# Mutating a minibinder against UPF0102 protein FMM68_12145

The target is UPF0102 protein FMM68_12145, from Clostridia.

Target sequence: MDTKQIGEFGERAAGKYLADKGYRIIRYNFRLKMGEVDIIAQKDSCIVFVEVKTRKNNLFGEPSEYVNRNKQMRIRKAAACYTDIINNDVRFDVIEVFYEQRGAEMAVKKINHIENAF

Starting binder: SFEDLVEDVFDLIIEILEGGDYETEAPALKEDIKRLAEEAESLSPEERRIAERALRVADELLDVKGRGDEGEEDLRRIYRKLAAAMKEYERIDR

Folding the sequences together gives this model.
């Protein structure tokens, strides 16, 4: 599995998690030159911009919710270009997807959803 | 470059709108305004239009914050103008 395949697995797992929780998935991989967002979702009147982190297993406690300032700014710029924030509540979340590899396949071990991460 | 400078202006406007350190960020924004205005004369017509939009938003933000009586509606108006400028910027550099 290369890094791109791992990232795609994580994004799909996060999308399924959000859908199961009642979110509507609007878009994956919204990209601009100024910024990007992994998942754009909606629940009720709130538009949620999601950064997905895919990790093999982090029982040893890396700071799992941290999104550095530059990445936060890129996500905020993408959000501003995507929606009229004046007419919508917006939220910036992090979803951590912890996976394990079983032979040639990956399985979701745990999902940690951090609402209002920044 | 034009891209680096205009994006830095966008970033500083967002930082100030999000409640960042105005005393530090306002002087930085004022310096970028001067530099962008100086470069505007050498830009393409489309780049110049974007620069002028960004400069107008930056000037309005500094004026509103300088008065010290800004309301939520003032900040929403500035944010809306910023978003429009950023959308225009995204379109011309496909």
């Amino acid at each position: 599995m290369d890094t791109k395949q791992i990232g795609e697995f994580g994004e799909r797992a996060a999308g399924k998690y959000l859908a199961d929780k009642g979110y509507r998935i609007i878009r994956y991989n919204f990209r601009l030159k100024m910024g990007e967002v992994d998942i754009i979702a909606q629940k009720d009147s709130c538009i949620v911009f999601v950064e997905v982190k895919t990790r093999k297993n982090n029982l040893f406690g890396e700071p799992s919710e941290y999104v550095n300032r530059n990445k936060q700014m890129r996500i905020r710029k993408a959000a501003a270009c995507y929606t009229d924030i004046i007419n919508n509540d917006v939220r910036f979340d992090v979803i951590e997807v912890f996976y394990e590899q079983r032979g040639a396949e990956m399985a979701v071990k745990k999902i940690n959803h951090i609402e209002n991460a920044f | 470059s034009f891209e680096d400078l205009v994006e830095d202006v966008f970033d500083l406007i967002i930082e100030i709108l999000e409640g960042g350190d105005y005393e530090t960020e306002a002087p930085a924004l004022k310096e970028d305004i001067k530099r962008l205005a100086e470069e505007a004369e050498s830009l393409s017509p489309e780049e110049r239009r974007i620069a002028e939009r960004a400069l107008r938003v930056a000037d309005e933000l500094l004026d509103v914050k300088g008065r010290g009586d800004e309301g939520e509606e003032d900040l929403r108006r500035i944010y809306r103008k910023l978003a429009a400028a950023m959308k225009e910027y995204e379109r011309i550099d496909r």

All structures and binding outcomes here are computed; none is measured.

## Trial 1

Q: Binder Ala83 grazes target Ala80, and binder Lys87 rests against target Cys81. What do the mutations A83M and K87W do?

A: They are predicted to weaken binding greatly, so the starting design remains the baseline. Met83 reaches target Asp84 and Trp87 hydrogen-bonds to Cys81's backbone, but binder Arg76 leaves target Ile86. The added bulk may displace helix 4.

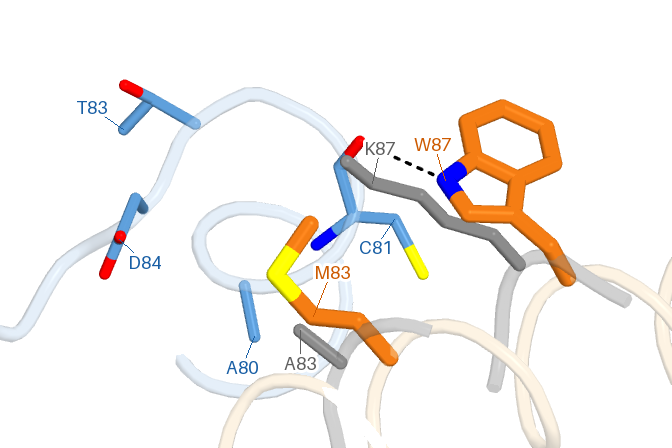
K87W and A83M near target Ala80, Cys81 and Asp84, with old side chains gray, new ones orange and target residues blue. Each close-up shows one of several predicted models, with close polar atoms joined by dashes; some don't hold up in repeat predictions, and the text doesn't count them.

## Trial 2

Q: Binder Asp11 touches target Met73 and salt-bridges target Lys77, while binder Tyr89 contacts target Lys33 and Met34. What follows from D11Q with Y89L?

A: Binding is predicted to weaken sharply, and the binder cannot be placed reliably. Losing the charge, the aromatic ring or both could be responsible.

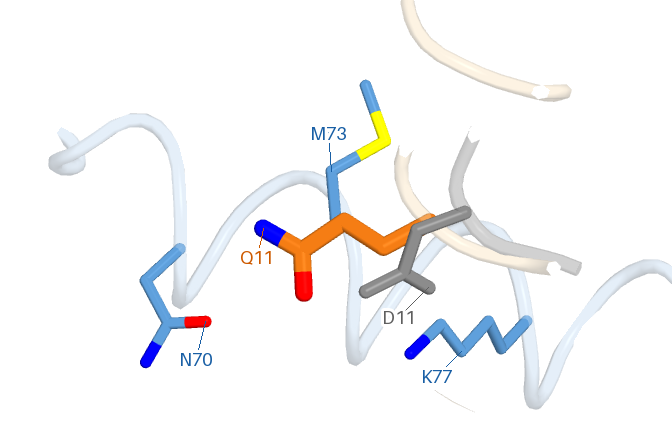
D11Q near target Asn70, Met73 and Lys77.

## Trial 3

Q: Binder Glu15 pairs with target Arg69 and touches Met73; binder Met86 lies against target Met34 and Lys77. How do E15R and M86Q fare?

A: A large weakening is predicted, with no dependable pose. Arg15 may repel Arg69, and polar glutamine may suit methionine's greasy site poorly.

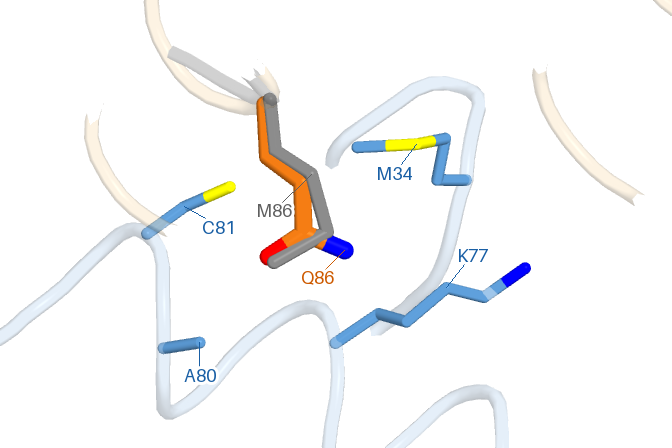
M86Q, overlaid on the earlier pose, near target Met34, Lys77 and Cys81.

## Trial 4

Q: Binder Glu7 touches target Met34. Binder Glu90 lies along target Leu32, Lys33 and Met34, hydrogen-bonding to that loop's backbone. What about E7N with E90D?

A: The pair is predicted to strengthen binding and joins the baseline. Asn7 hydrogen-bonds to target Lys77, while Asp90 keeps the Leu32 contact and the bond to Lys33's backbone. Either shorter side chain may fit better.

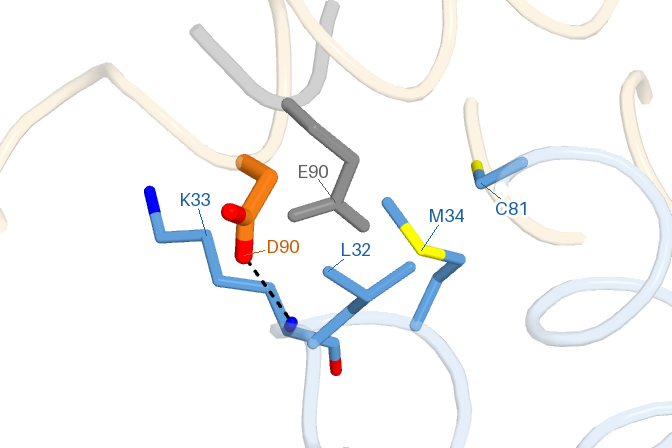
E90D near target Leu32, Lys33 and Met34.

## Trial 5

Q: Binder Glu15 contacts target Arg69 and Met73, and binder Asp90 holds target Leu32 and Lys33. What do E15V and D90S change?

A: Predicted binding weakens greatly. Val15 makes no lasting contact, and Ser90 keeps only Leu32. Losing the Arg69 salt bridge or the Lys33 hydrogen bond may explain it.

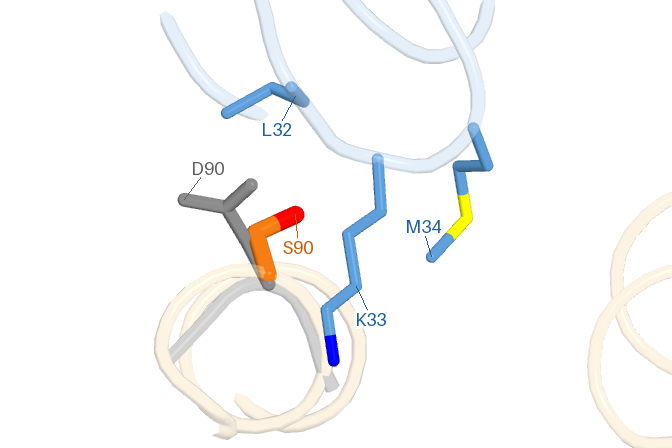
D90S near target Leu32, Lys33 and Met34.

## Trial 6

Q: D11K reverses the binder's charge beside target Lys77, and Y89W enlarges its ring against target Lys33 and Met34. What results?

A: These mutations are predicted to weaken binding severely, leaving no trustworthy pose. Lys11 could repel Lys77, and tryptophan could crowd the loop.

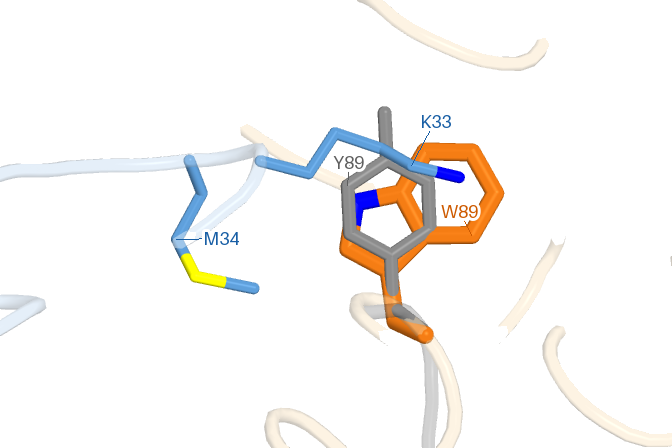
Y89W near target Lys33 and Met34.

## Trial 7

Q: In binder helix 4, Glu72 has no stable target contact, and Ala83 only brushes target Ala80 and Cys81. How do E72R and A83V perform?

A: Binding is predicted to strengthen, and both are carried forward. Val83 settles against Ala80, plausibly filling a small hydrophobic gap. Arg72 finds no steady partner here, though its charge may contribute.

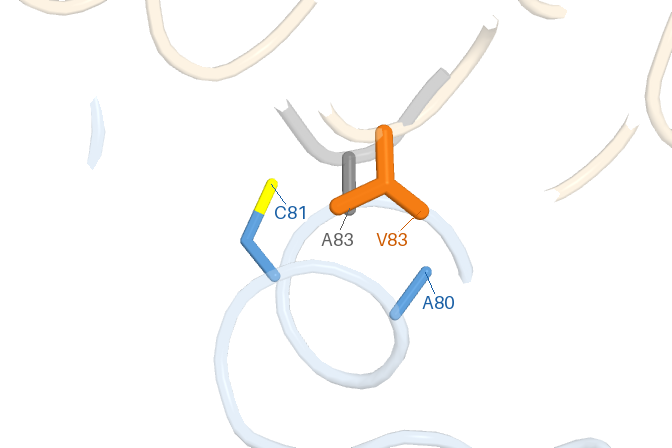
A83V near target Ala80 and Cys81.

## Trial 8

Q: Binder Arg76 leans on target Ile86, and binder Met86 spans target Met34, Lys77 and Cys81. What happens with R76K and M86I?

A: The pair is predicted to weaken binding. Lys76 keeps its contact, but the new isoleucine misses Met34, suggesting that a branched side chain lacks the necessary reach.

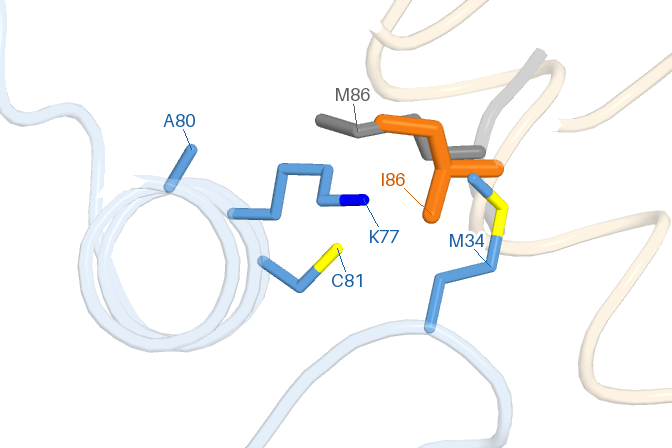
M86I near target Met34, Lys77 and Cys81.

## Trial 9

Q: Binder Leu75 skims target Ile86, which binder Arg76 also touches. What if R76K comes with L75M?

A: Predicted binding is essentially unchanged, and the baseline stays. Met75 has no steady contact, while Lys76 retains Ile86. This points to M86I as the likelier cost in trial 8.

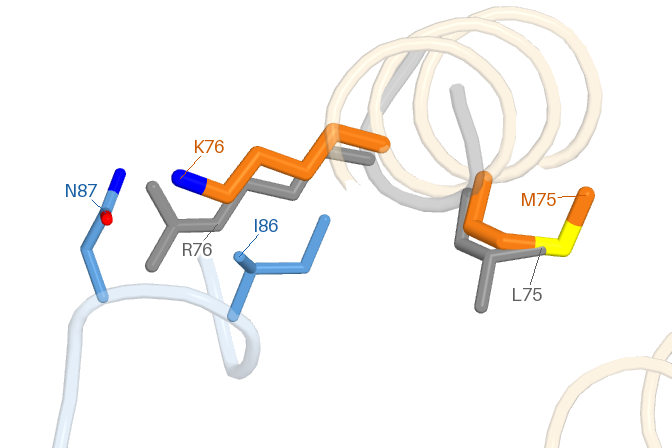
R76K and L75M near target Ile86 and Asn87.

## Trial 10

Q: Binder Asp59, in helix 3, has no regular target partner; binder Met86 touches target Met34, Lys77 and Cys81. What do D59R and M86I do?

A: They are predicted to weaken binding. Arg59 gains no contact, and the isoleucine keeps only Cys81, again suggesting that methionine's reach matters.

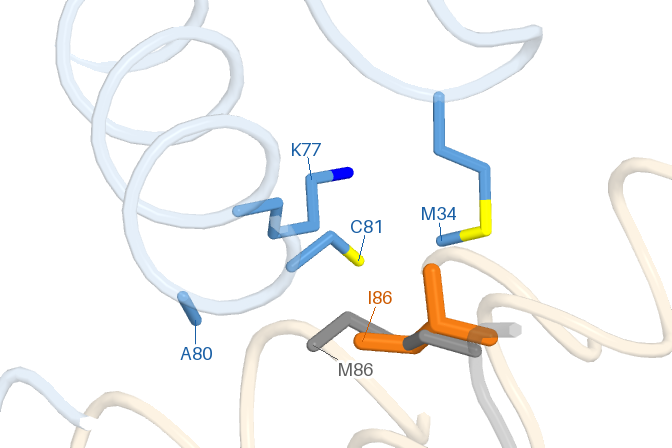
M86I near target Met34, Lys77, Ala80 and Cys81.

## Trial 11

Q: Binder Tyr79 covers target Ala80, Ile85 and Ile86, and binder Ile92's backbone hydrogen-bonds to target Lys33. What comes of Y79F and I92V?

A: Binding is predicted to stay about level, and neither is kept. Both positions retain their contacts, which apparently need neither tyrosine's hydroxyl nor isoleucine's extra carbon.

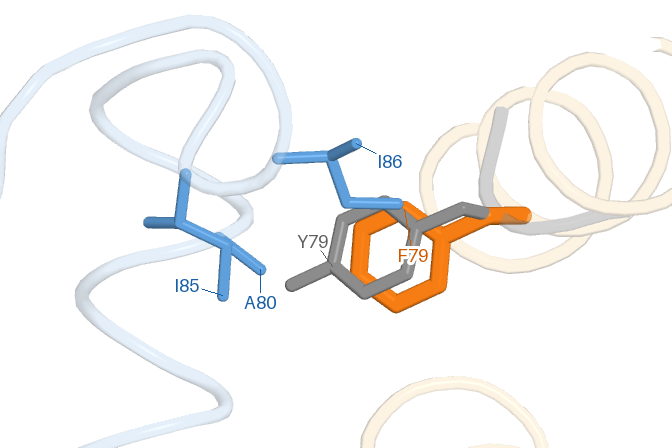
Y79F near target Ala80, Ile85 and Ile86.

## Trial 12

Q: Binder Asp11 contacts target Met73 and Lys77; binder Asp90 contacts target Leu32 and Lys33. How does the design respond to D11Y and D90Q?

A: Its predicted binding weakens. Tyr11 keeps Met73 without the Lys77 salt bridge, Gln90 still holds the loop, and binder Glu15 loses target Arg69. Removing two acids may reduce attraction to this basic surface.

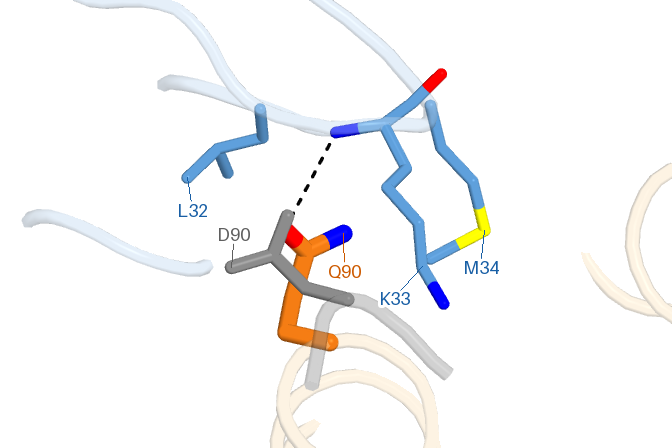
D90Q near target Leu32, Lys33 and Met34.

## Trial 13

Q: Binder Tyr79 sits on target Ala80, Ile85 and Ile86, while the binder's terminal Arg94 hardly meets target Lys33. What about Y79L with R94D?

A: Together they are predicted to strengthen binding, and both enter the baseline. Leu79 keeps the two isoleucines, and Asp94 salt-bridges Lys33, plausibly turning repulsion into attraction. Binder helix 1 also gains contacts with target Met34 while losing Asp11's salt bridge, but a similar shift brought no benefit in trial 11.

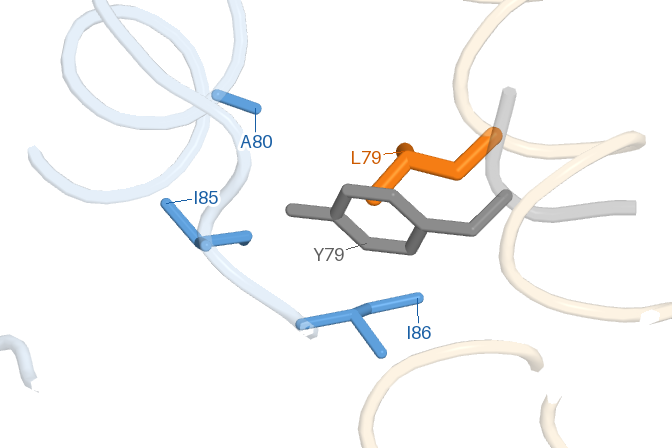
Y79L near target Ala80, Ile85 and Ile86.

## Trial 14

Q: Binder Leu17 touches target Ile86, and binder Asp94 pairs with target Lys33. What is the effect of L17N and D94E?

A: Binding is predicted to weaken greatly. Asn17 still meets Ile86, probably a poor partner for a polar amide. Glu94 loses the salt bridge despite keeping the charge, so length may matter too.

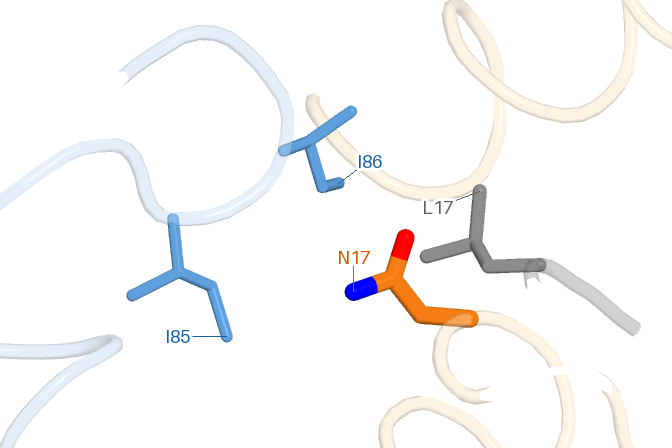
L17N near target Ile85 and Ile86.

## Trial 15

Q: Binder Phe10 nestles among target Met73, Arg76, Lys77 and Ala80, whereas binder Asp93 has no persistent contact. What follows F10M and D93E?

A: Predicted binding weakens steeply, and no reliable pose emerges. Losing the well-packed ring is the likelier cause, although D93E is not tested separately.

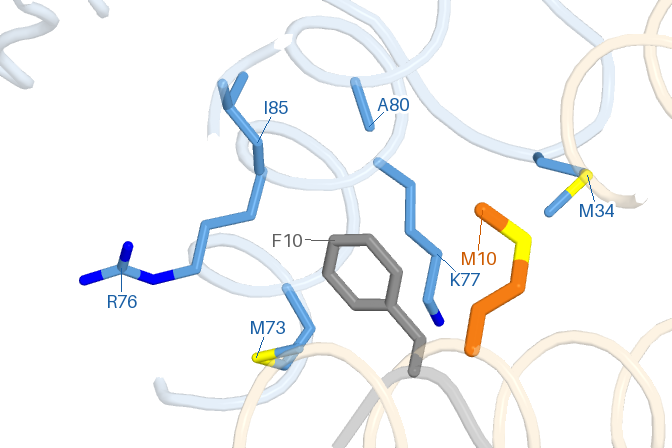
F10M near target Met73, Arg76, Lys77 and Ala80.

## Trial 16

Q: F10Y adds a hydroxyl to the binder ring in that same site, and Y89F removes one beside target Lys33 and Met34. How do they fare?

A: They are predicted to weaken binding. Phe89 preserves its contacts, but Tyr10 trades target Lys77 and Ala80 for Ile85, and binder Glu18 loses its salt bridge to target Arg76. The added hydroxyl may push the ring out of place.

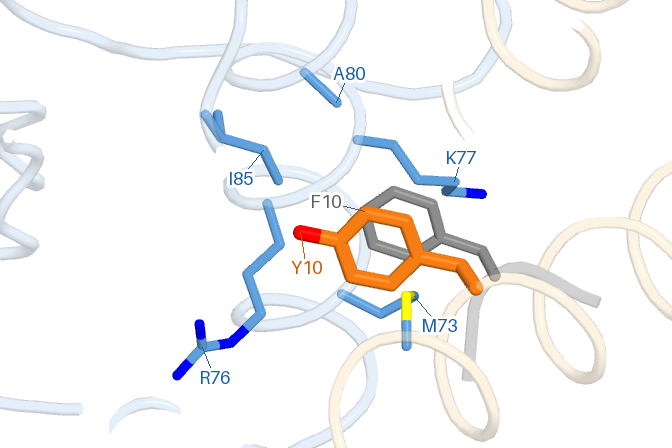
F10Y near target Met73, Arg76, Lys77, Ala80 and Ile85.

## What the predictions favor

The best design comes from trial 13 and carries E7N, E72R, Y79L, A83V, E90D and R94D. It is predicted to bind far more strongly than the start.

Final binder: SFEDLVNDVFDLIIEILEGGDYETEAPALKEDIKRLAEEAESLSPEERRIAERALRVADELLDVKGRGDEGREDLRRILRKLVAAMKEYDRIDD

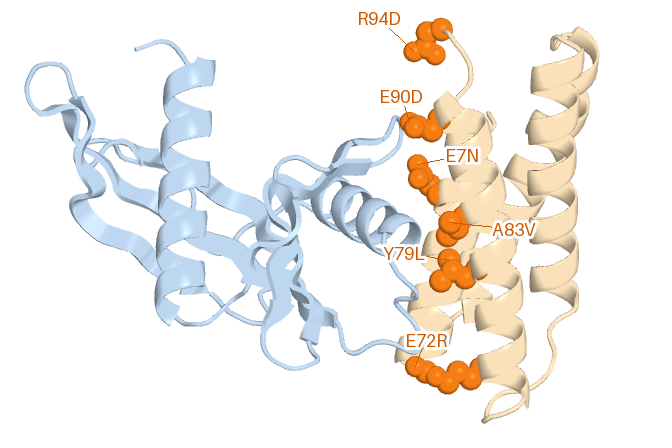
The final complex, with the target pale blue, the binder pale orange and mutated side chains as orange spheres.

Against the target helix spanning Met73 to Cys81, the predictions favor nonpolar binder residues: phenylalanine at 10, compact valine at 83 and flexible methionine at 86, which also reaches target Met34. Binder Leu17 and Leu79 cover target Ile86, joined in the final model by binder Arg72 and Arg76.

Around this core, they favor polar partners for the target's basic residues: binder Asn7 for target Lys77, binder Glu18 for target Arg76, and short acids at binder 90 and 94, alongside Tyr89, for the target's Lys33 loop.

Because mutations come in pairs, individual preferences remain inferences. On the binder, the predictions argue against branching at 86, added polarity at 10, 17 or 86, combined bulk at 83 and 87, and removing the acids at 11, 15 or 90.